The target was a cupin 2 conserved barrel domain-containing protein from Gammaproteobacteria, and the binder was a 63-residue minibinder. Cupins are built around a small β-barrel.

Target sequence: MSLQNILQTFAVINPNKQVSTEIADSSLYQRLNEDYNSFKGCELVSCYTFDKDWDSWEIHPAGDELVILMSGLVTFVIESGVETRETCLSKPGDYVVVPKGHWHTARLSKSSTVLFITPGEDTQHRSA
Starting binder sequence: SYAEVLNFLSDHGFGFMPYKPLASEDVKLKKEFLEQAYNFMIEKGADPELIEKVKEKIEELDQ

Predicted starting complex, target first:
């Protein structure tokens, strides 16, 4: 159980800085909600591949999110008050911090693989 | 919209429901997520129109 691949098995960092592995299968999000006290004080380390602009916005009120490019090209659009900022991640290892409580979405010009460290508690959504 | 589905899940005990799997190009991942949402929405008595929209999306992924 020591070797994992973040593309198939995610990780949860709990409030005590302990790491649990969570296979990304058909019951993953049920387990994230049932096994982690409504995700209070937890971080999800996840990785996804996208090829289209997101059609929704996300907000993480519980903390900052790390967004790290593994491959491809993606622009994150982050609201800050009445302004929006766009950050283009274009080299593997490029990253941006999405501040706590800021709506964000993504625009893609090609298939891109992105690593997230997300404070999931109370995450909310809005249509684009 | 997916936002309505995700907010329903949040309001009814899914404390963390990210959008990201729904945006993924991984059809299996997206379908598995929608199936979880569908089953949960039936269990919690969501609006039948919203449940049907999710079912239609799952069927689209099978084509």
């Amino acid at each position: 159980m020591s070797l994992q691949n973040i593309l198939q098995t995610f990780a949860v960092i709990n409030p005590n800085k302990q790491v649990s592995t969570e296979i990304a299968d058909s019951s993953l999000y049920q387990r994230l909600n049932e096994d982690y006290n409504s995700f209070k004080g937890c971080e999800l380390v996840s990785c996804y591949t996208f090829d289209k602009d997101w059609d929704s916005w996300e907000i993480h009120p519980a903390g900052d999110e790390l967004v790290i490019l593994m491959s491809g090209l993606v622009t994150f659009v982050i609201e800050s008050g009445v302004e929006t900022r766009e950050t283009c991640l274009s080299k593997p290892g490029d990253y941006v911090v999405v501040p706590k409580g800021h709506w964000h979405t993504a625009r893609l010009s090609k298939s891109s693989t992105v690593l997230f460290i997300t404070p999931g508690e109370d995450t909310q959504h809005r249509s684009a | 919209s997916y936002a309505e589905v995700l907010n329903f899940l949040s309001d009814h005990g899914f404390g963390f429901m990210p959008y990201k799997p729904l945006a993924s190009e991984d059809v299996k991942l997206k379908k598995e997520f929608l199936e979880q949402a569908y089953n949960f929405m039936i269990e919690k008595g969501a609006d039948p129109e919203l449940i049907e929209k999710v079912k239609e999306k799952i069927e689209e992924l099978d084509q």

The site posed a mixed chemical problem. Aromatic target residues (Y29, F39, Y48, F50, W54 and F116) offered broad nonpolar surfaces, with L32 and L44 adding to them. Among and around these lay acidic residues, D51, D55, E58 and E65, while H125, R126 and S127 formed a more polar edge. A binder therefore had to cover greasy surface without leaving charged groups poorly matched. The starting design approached with three helices and their connecting loops: F16 and M17 sat in the loop before helix 2, Y19, K20, P21 and A23 lay on helix 2, and F33 and Q36 extended from helix 3.

Mutations were tried in sequence, each on the running best, which was replaced only when a variant was predicted to bind more strongly. All structures and outcomes here were computed by a structure prediction model; none has been tested at the bench, so whether any of these designs binds is unknown.

**Variant 1: A23S**

The mutation A23S, on helix 2, was predicted to leave affinity about unchanged, so the starting design remained the running best. A23 had rested against the target's F50 and W54; S23 kept F50 but lost W54. Elsewhere, F16 lost contacts with T118 and T123, and Y19 lost a hydrogen bond to the backbone of D55. Serine is only slightly larger than alanine, though more polar, which may be why the predicted effect was small.

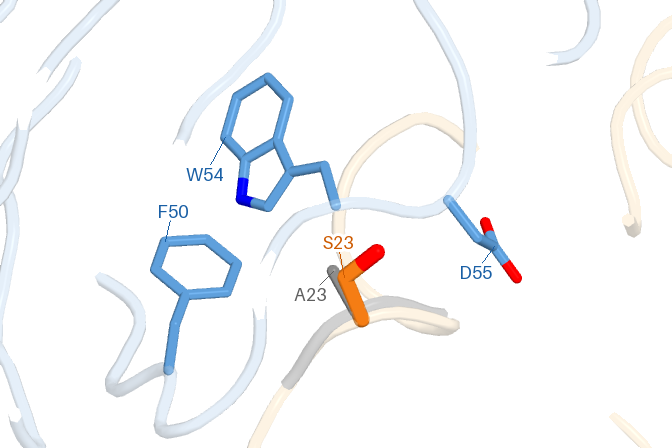
Close-up of A23S with target residues F50, W54 and D55; the old side chain is gray, the new one orange and the target's residues blue. In every panel, a dashed line is a polar contact in that particular model; the text follows the consensus of the predictions, so the two can differ.

**Variant 2: P18S**

P18S changed the first residue of helix 2. The variant was expected to be a stronger binder than the starting design, and became the running best. P18 had packed on the target's Y29, whereas S18 made only slight contact with E58 and H125. At the same time, Q36 on helix 3 gained packing on Y29 and a hydrogen bond to its backbone, while F16 and M17 lost backbone hydrogen bonds to N33 and H125. This mixture of gains and losses does not clearly explain the prediction.

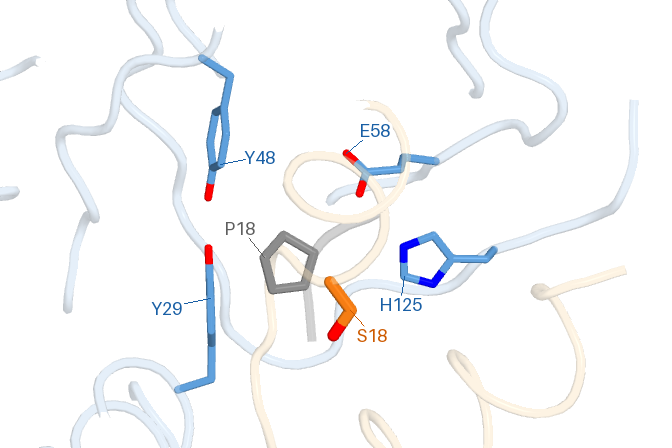
Close-up of P18S with target residues Y29, Y48, E58 and H125.

**Variant 3: A23M**

With S18 in place, A23M put a long, flexible side chain on helix 2. Predicted binding was weaker, and the mutation was not kept. M23 still packed on F50 and W54, the same two target residues that A23 had touched, so the added length brought no new partner. Q36 lost its hydrogen bond to the backbone of Y29 and its packing on S27, and F33 lost Y29. A likely reason is that methionine was too bulky for a place that alanine already filled.

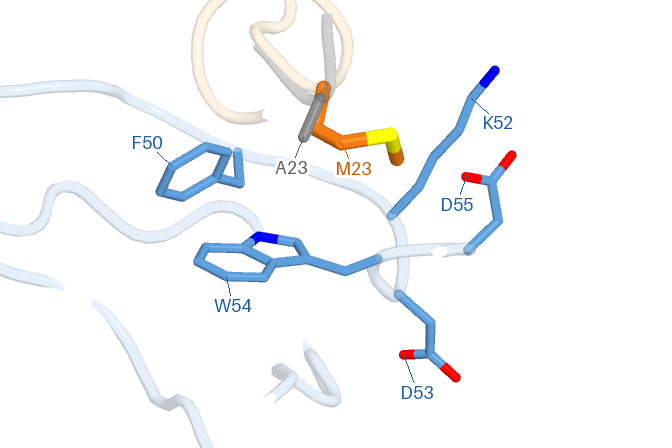
Close-up of A23M with target residues F50, K52, D53, W54 and D55.

**Variant 4: G15P and K20T**

Two mutations were made together: G15P in the loop before helix 2, and K20T on the helix itself. The pair was expected to bind much more weakly than the running best, which stayed as it was. P15 gained packing on the target's L32 and N33, where glycine had made only slight contact. K20 had packed on Y48, F50, W54 and F116 and formed salt bridges with E58 and E65; T20 kept the packing but lost both salt bridges. Losing a positive charge opposite two acids probably hurt, although the separate cost of G15P cannot be known from this variant.

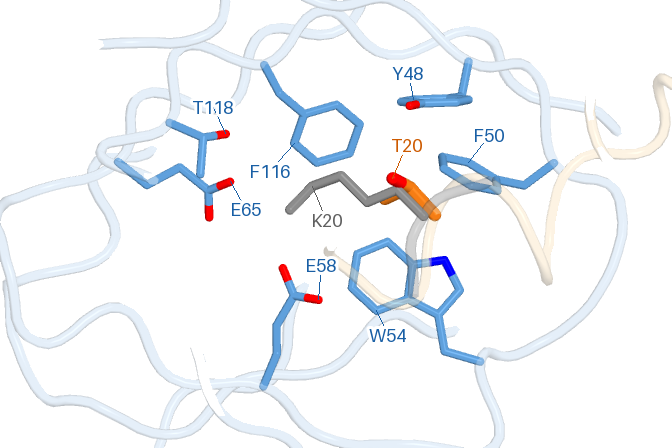
Close-up of K20T with target residues Y48, F50, W54, E58, E65, F116 and T118.

**Variant 5: E25S**

E25S, in the loop after helix 2, was expected to enhance affinity, and the variant became the new running best. E25 had paired with the target's T49 through a backbone-to-backbone hydrogen bond and had bonded to S111, but its negative charge sat close to that of D51. S25 kept the backbone pairing, added a side-chain hydrogen bond to the backbone of T49, and still packed on D51. The gain probably came at least partly from removing the like charge. F16 and M17 also regained backbone hydrogen bonds to N33 and H125, while Q36 lost its contacts with Y29.

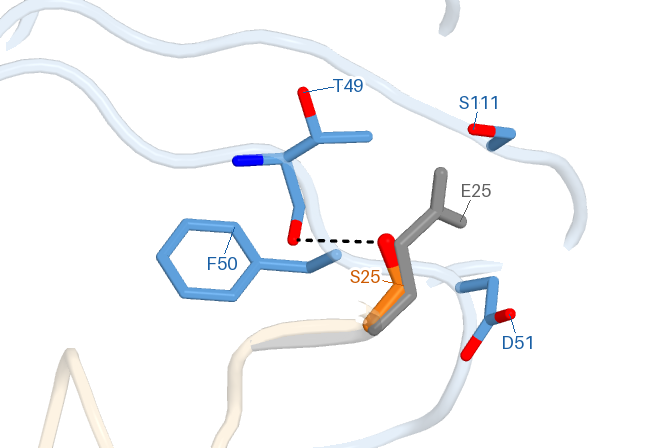
Close-up of E25S with target residues T49, F50, D51 and S111.

**Variant 6: F16N and A23S**

F16N, in the loop before helix 2, was combined with A23S. Together they were expected to reduce affinity severely, and neither was carried forward. F16 had packed on the target's Y29, L32, F39, L44, G120 and T123; N16 only grazed N33, S38, G120 and E121. S23 kept F50 and W54 and gained a hydrogen bond to the backbone of D55. S1 lost its contacts with S127. Swapping a large aromatic for a small polar group in a greasy pocket looks costly, but this variant alone cannot divide the loss between the two mutations.

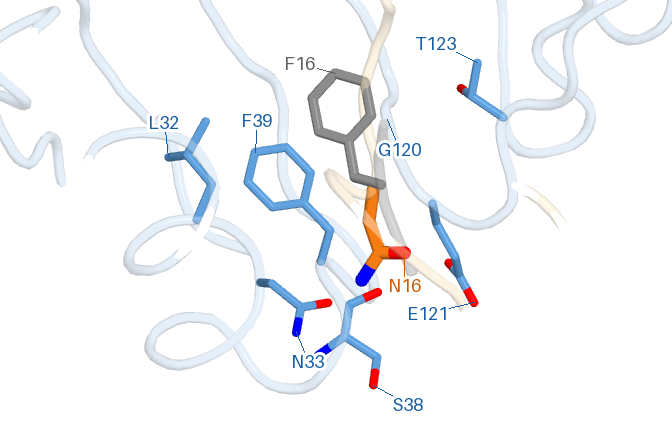
Close-up of F16N with target residues L32, N33, S38, F39, G120, E121 and T123.

**Variant 7: Y19F and A23S**

Y19F removed a hydroxyl group from helix 2, and A23S accompanied it. This pair, too, was predicted to bind much more weakly, leaving the running best unchanged. Y19 had packed on the target's W54, D55 and S56 and formed hydrogen bonds with both the side chain and the backbone of D55. F19 still packed on W54 and S56, and added W57, E58 and H125, but lost the D55 bonds. S23 kept its packing on F50 and W54. The loss of a polar partner for D55 may have contributed, though the two mutations were not separated.

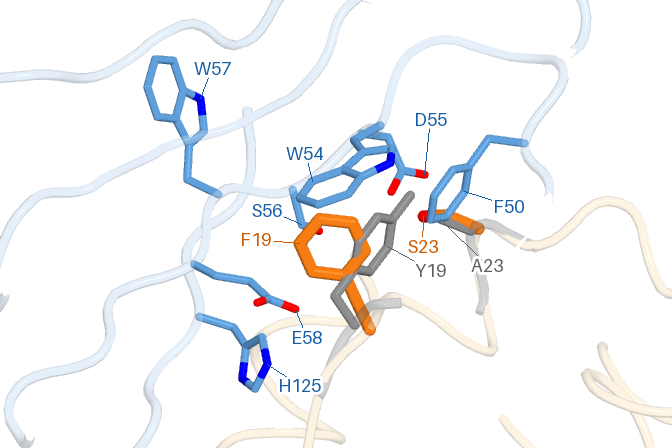
Close-up of Y19F and A23S with target residues F50, W54, D55, S56, W57, E58 and H125.

**Variant 8: F16N**

Here F16N was made alone, on the same running best as in variant 6. Predicted affinity was about level, and F16 was retained. N16 packed only on the target's F39 and G120, giving up Y29, L32, L44 and T123. In partial exchange, S10 gained a hydrogen bond to the backbone of T123, F14 a backbone hydrogen bond to N33, and Q36 a hydrogen bond to the backbone of S26. These new polar contacts may have offset the lost packing. The comparison also indicates that the severe drop in variant 6 depended on adding A23S to F16N.

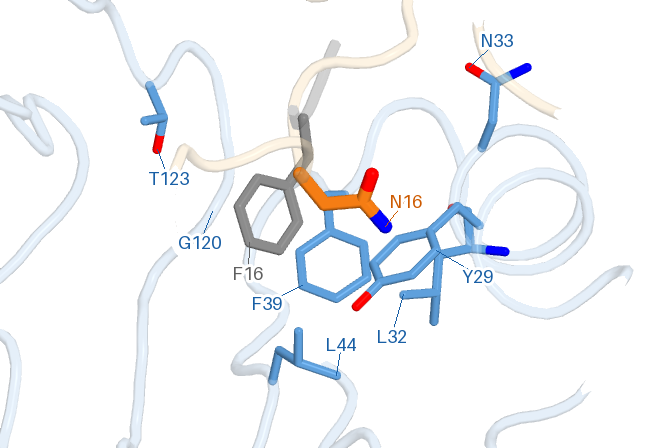
Close-up of F16N with target residues Y29, L32, N33, F39, L44, G120 and T123.

**Variant 9: S18A and P21L**

S18A and P21L were introduced together on helix 2. The double variant was expected to be a stronger binder, and both mutations entered the running best. S18 had packed on the target's Y29 and hydrogen-bonded to E58; A18 kept only the packing. P21 had packed on Y29 and Y48, while L21 kept Y29 alone. Nearby, G13 gained a backbone hydrogen bond to N33 and M17 gained packing on F39, but F14 lost Y29 and N33. The direct contacts do not explain the improvement, nor does this variant show which mutation mattered.

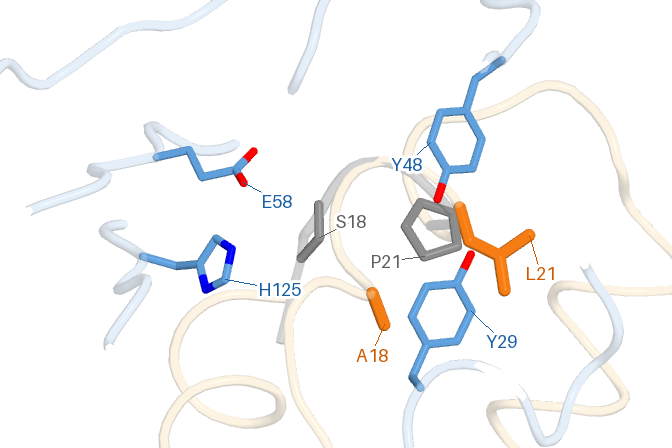
Close-up of S18A and P21L with target residues Y29, Y48, E58 and H125.

**Variant 10: L21P**

L21P restored proline at position 21 while leaving A18 in place. Predicted binding was much weaker, so L21 stayed. P21 packed on both Y29 and Y48 of the target, one more residue than L21 had touched, and N7 gained packing on H125. Y19 lost a hydrogen bond to the backbone of S56, and S24 lost F50. The contact changes are too mixed to account for so large a drop. Still, the reversal isolates L21 as important to the running best when residue 18 is alanine.

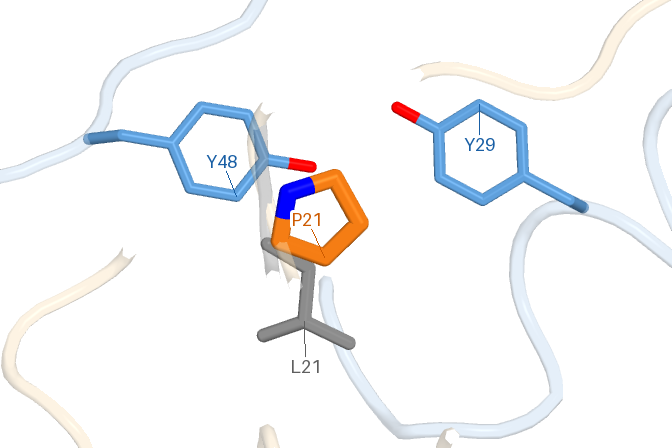
Close-up of L21P with target residues Y29 and Y48.

**Variant 11: S1I**

S1I replaced the small polar residue at the binder's first position with a branched nonpolar one. The variant was expected to be a weaker binder and was set aside. S1 had hydrogen-bonded to the target's S127 and packed against it; I1 held no steady contact with the target. Isoleucine has no side-chain group that can hydrogen-bond, which probably explains the lost link to S127. M17 also lost packing on T118.

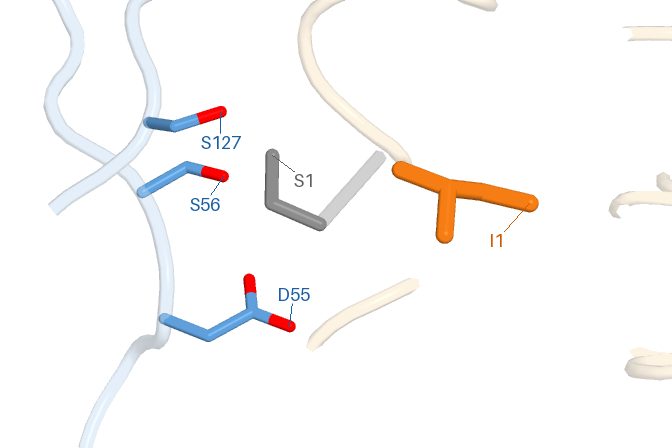
Close-up of S1I with target residues D55, S56 and S127.

**Variant 12: L29V**

L29V shortened a nonpolar side chain on helix 3. It was predicted to make little difference to affinity, and L29 remained. Both L29 and V29 packed on the target's D25 and S26, and F16 gained a backbone-to-backbone hydrogen bond with Y29. Valine is slightly smaller but equally nonpolar, consistent with a near-neutral result.

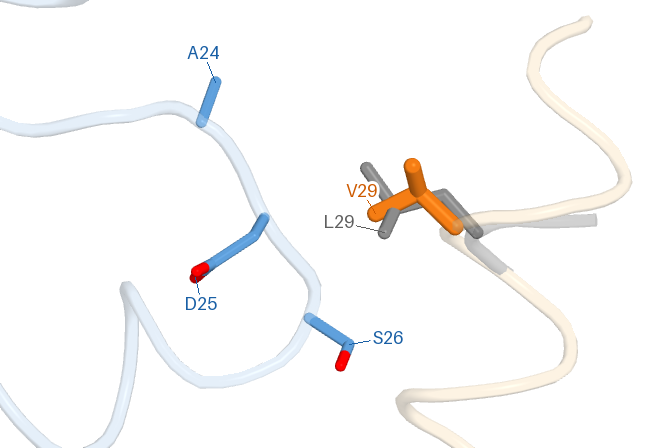
Close-up of L29V with target residues A24, D25 and S26.

**Variant 13: K20R**

K20R kept the positive charge on helix 2 but made the side chain larger. Predicted binding was nevertheless weaker, and K20 was retained. R20 preserved the salt bridges with the target's E58 and E65 and the packing on Y48, F50, W54 and F116, and added a hydrogen bond to H60. Meanwhile, neighboring Y19 lost W54 and its hydrogen bonds to D55. Arginine's greater bulk may have disturbed this crowded region, so charge alone did not make the two residues interchangeable.

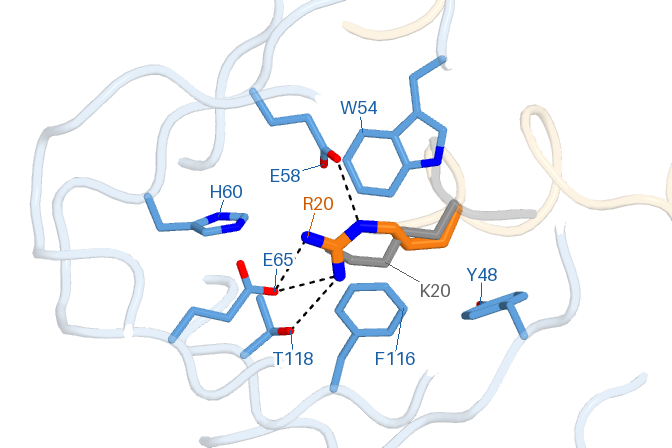
Close-up of K20R with target residues Y48, W54, E58, H60, E65, F116 and T118.

**Variant 14: Y2N and Y19A**

Y2N on helix 1 was paired with Y19A on helix 2. The double variant was expected to bind about as well as the running best, which was kept. Y2 had made only slight contact with the target's D55 and S56, whereas N2 packed on D55 and hydrogen-bonded to it. Y19 had packed on W54, S56, E58 and H125 and bonded to D55 and S56; A19 retained only E58. The new polar contact from N2 may have compensated for part of what Y19 lost, but the two effects were not separated.

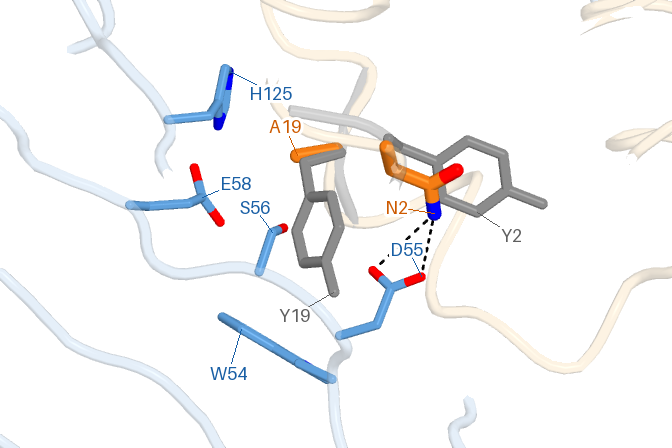
Close-up of Y19A and Y2N with target residues W54, D55, S56, E58 and H125.

**Variant 15: F16V**

F16V placed a smaller nonpolar side chain in the loop before helix 2. Predicted affinity was again roughly unchanged, and F16 stayed. F16 had packed on the target's L32, N33, F39 and G120; V16 kept L32 and N33 and gained a backbone-to-backbone hydrogen bond with Y29. That bond and the remaining nonpolar packing may have balanced the lost contacts.

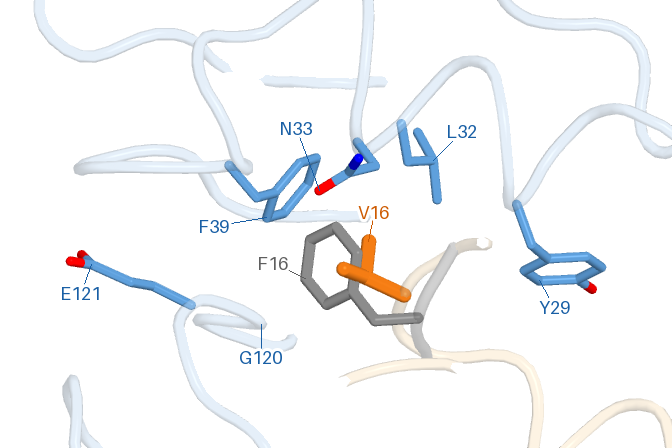
Close-up of F16V with target residues Y29, L32, N33, F39, G120 and E121.

**Variant 16: E32V**

E32V exchanged a charged residue on helix 3 for a nonpolar one. The variant was expected to match the running best, with no meaningful change in affinity, and was not adopted. E32 had only brushed the target's S26, while V32 packed on it. A small gain in contact at the edge of the interface probably counted for little.

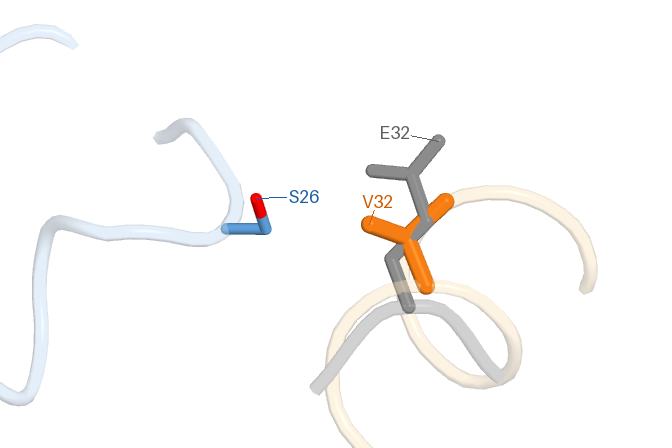
Close-up of E32V with target residue S26.

**Variant 17: L29F**

L29F put an aromatic ring where leucine had been on helix 3. This was expected to reduce affinity, and L29 was kept. F29 packed on the target's D25 and S26, as L29 had, and also reached A24 and Y29, while M17 lost T118. More contact therefore did not bring a better prediction; the larger ring may simply have fitted less well here.

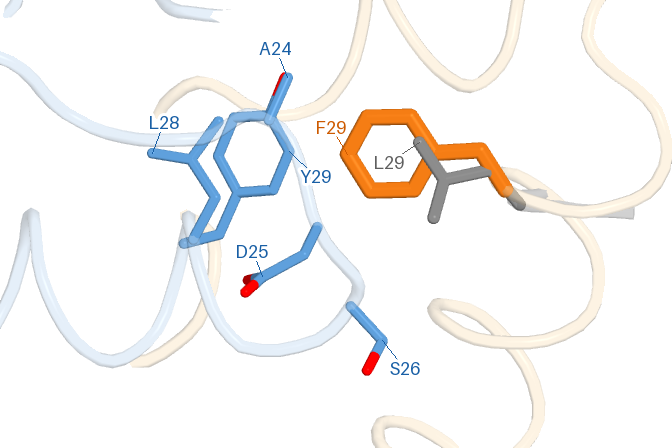
Close-up of L29F with target residues A24, D25, S26, L28 and Y29.

**Variant 18: S1R and A23M**

S1R at the first position was combined with A23M on helix 2. The pair was expected to be a weaker binder, and the running best did not change. S1 had packed on and hydrogen-bonded to the target's S127; R1 made only slight contact with S127 and D55. M23 kept F50 and W54 and added D55. Both new side chains were much larger than those they replaced, which may have hurt the fit, but their shares of the loss cannot be separated.

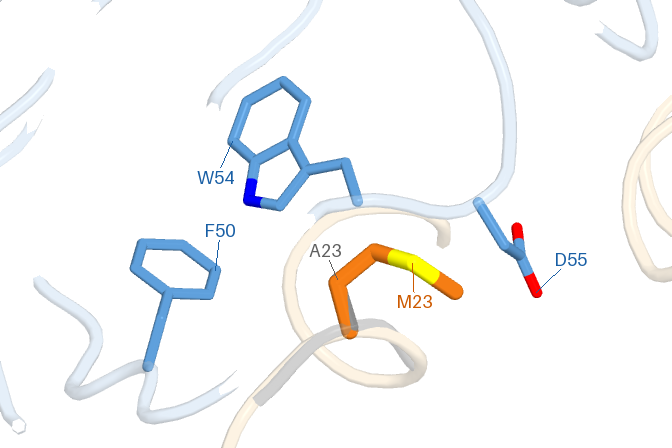
Close-up of A23M with target residues F50, W54 and D55.

**Overall best and what the site favors**

The overall best was the design carried forward from variant 9. It differed from the start by P18A, P21L and E25S, and was expected to be a far stronger binder than the starting design.

Final binder sequence: SYAEVLNFLSDHGFGFMAYKLLASSDVKLKKEFLEQAYNFMIEKGADPELIEKVKEKIEELDQ

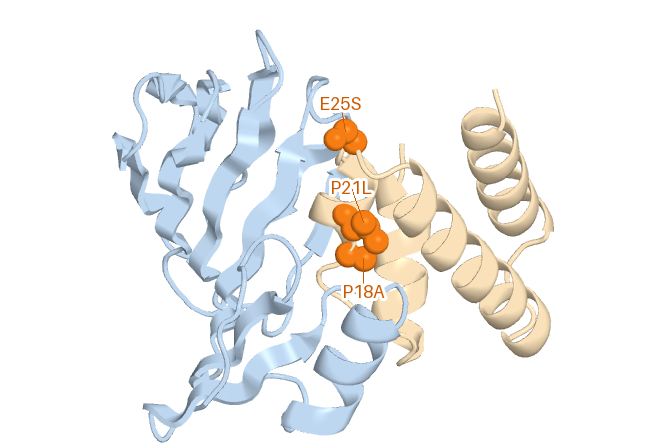
The whole final complex, with the target pale blue, the binder pale orange and the side chains that differ from the start shown as orange spheres.

The predictions favor a binder whose helix 2 carries most of the interface. Position 20 should be lysine: it packs among Y48, F50, W54 and F116 while pairing with the acids E58 and E65. Arginine was predicted to be weaker despite keeping the charge, and threonine appeared only in a much weaker pair. Position 21 favors leucine over proline, at least beside A18. Position 23, facing F50 and W54, favors a small residue; methionine accompanied weaker predictions both times, and serine was neutral alone but did poorly in combinations.

At position 25, near D51, serine is preferred to a negative charge. Position 1 favors a small polar residue that can reach S127. Position 18 accepts small side chains, though the separate effect of alanine remains unknown. D55 appears to benefit from a polar partner, such as Y19, but no variant tested that residue alone.

Some positions were more forgiving. F16 covers L32 and F39, yet asparagine and valine were each predicted to do about as well. On helix 3, L29 tolerated valine but not the larger phenylalanine, and E32 could become valine without clear gain. What the predictions advise against is added bulk at positions 23 and 29, negative charge beside D51, and the loss of lysine opposite E58 and E65. They also caution against judging a mutation by the number of its contacts alone.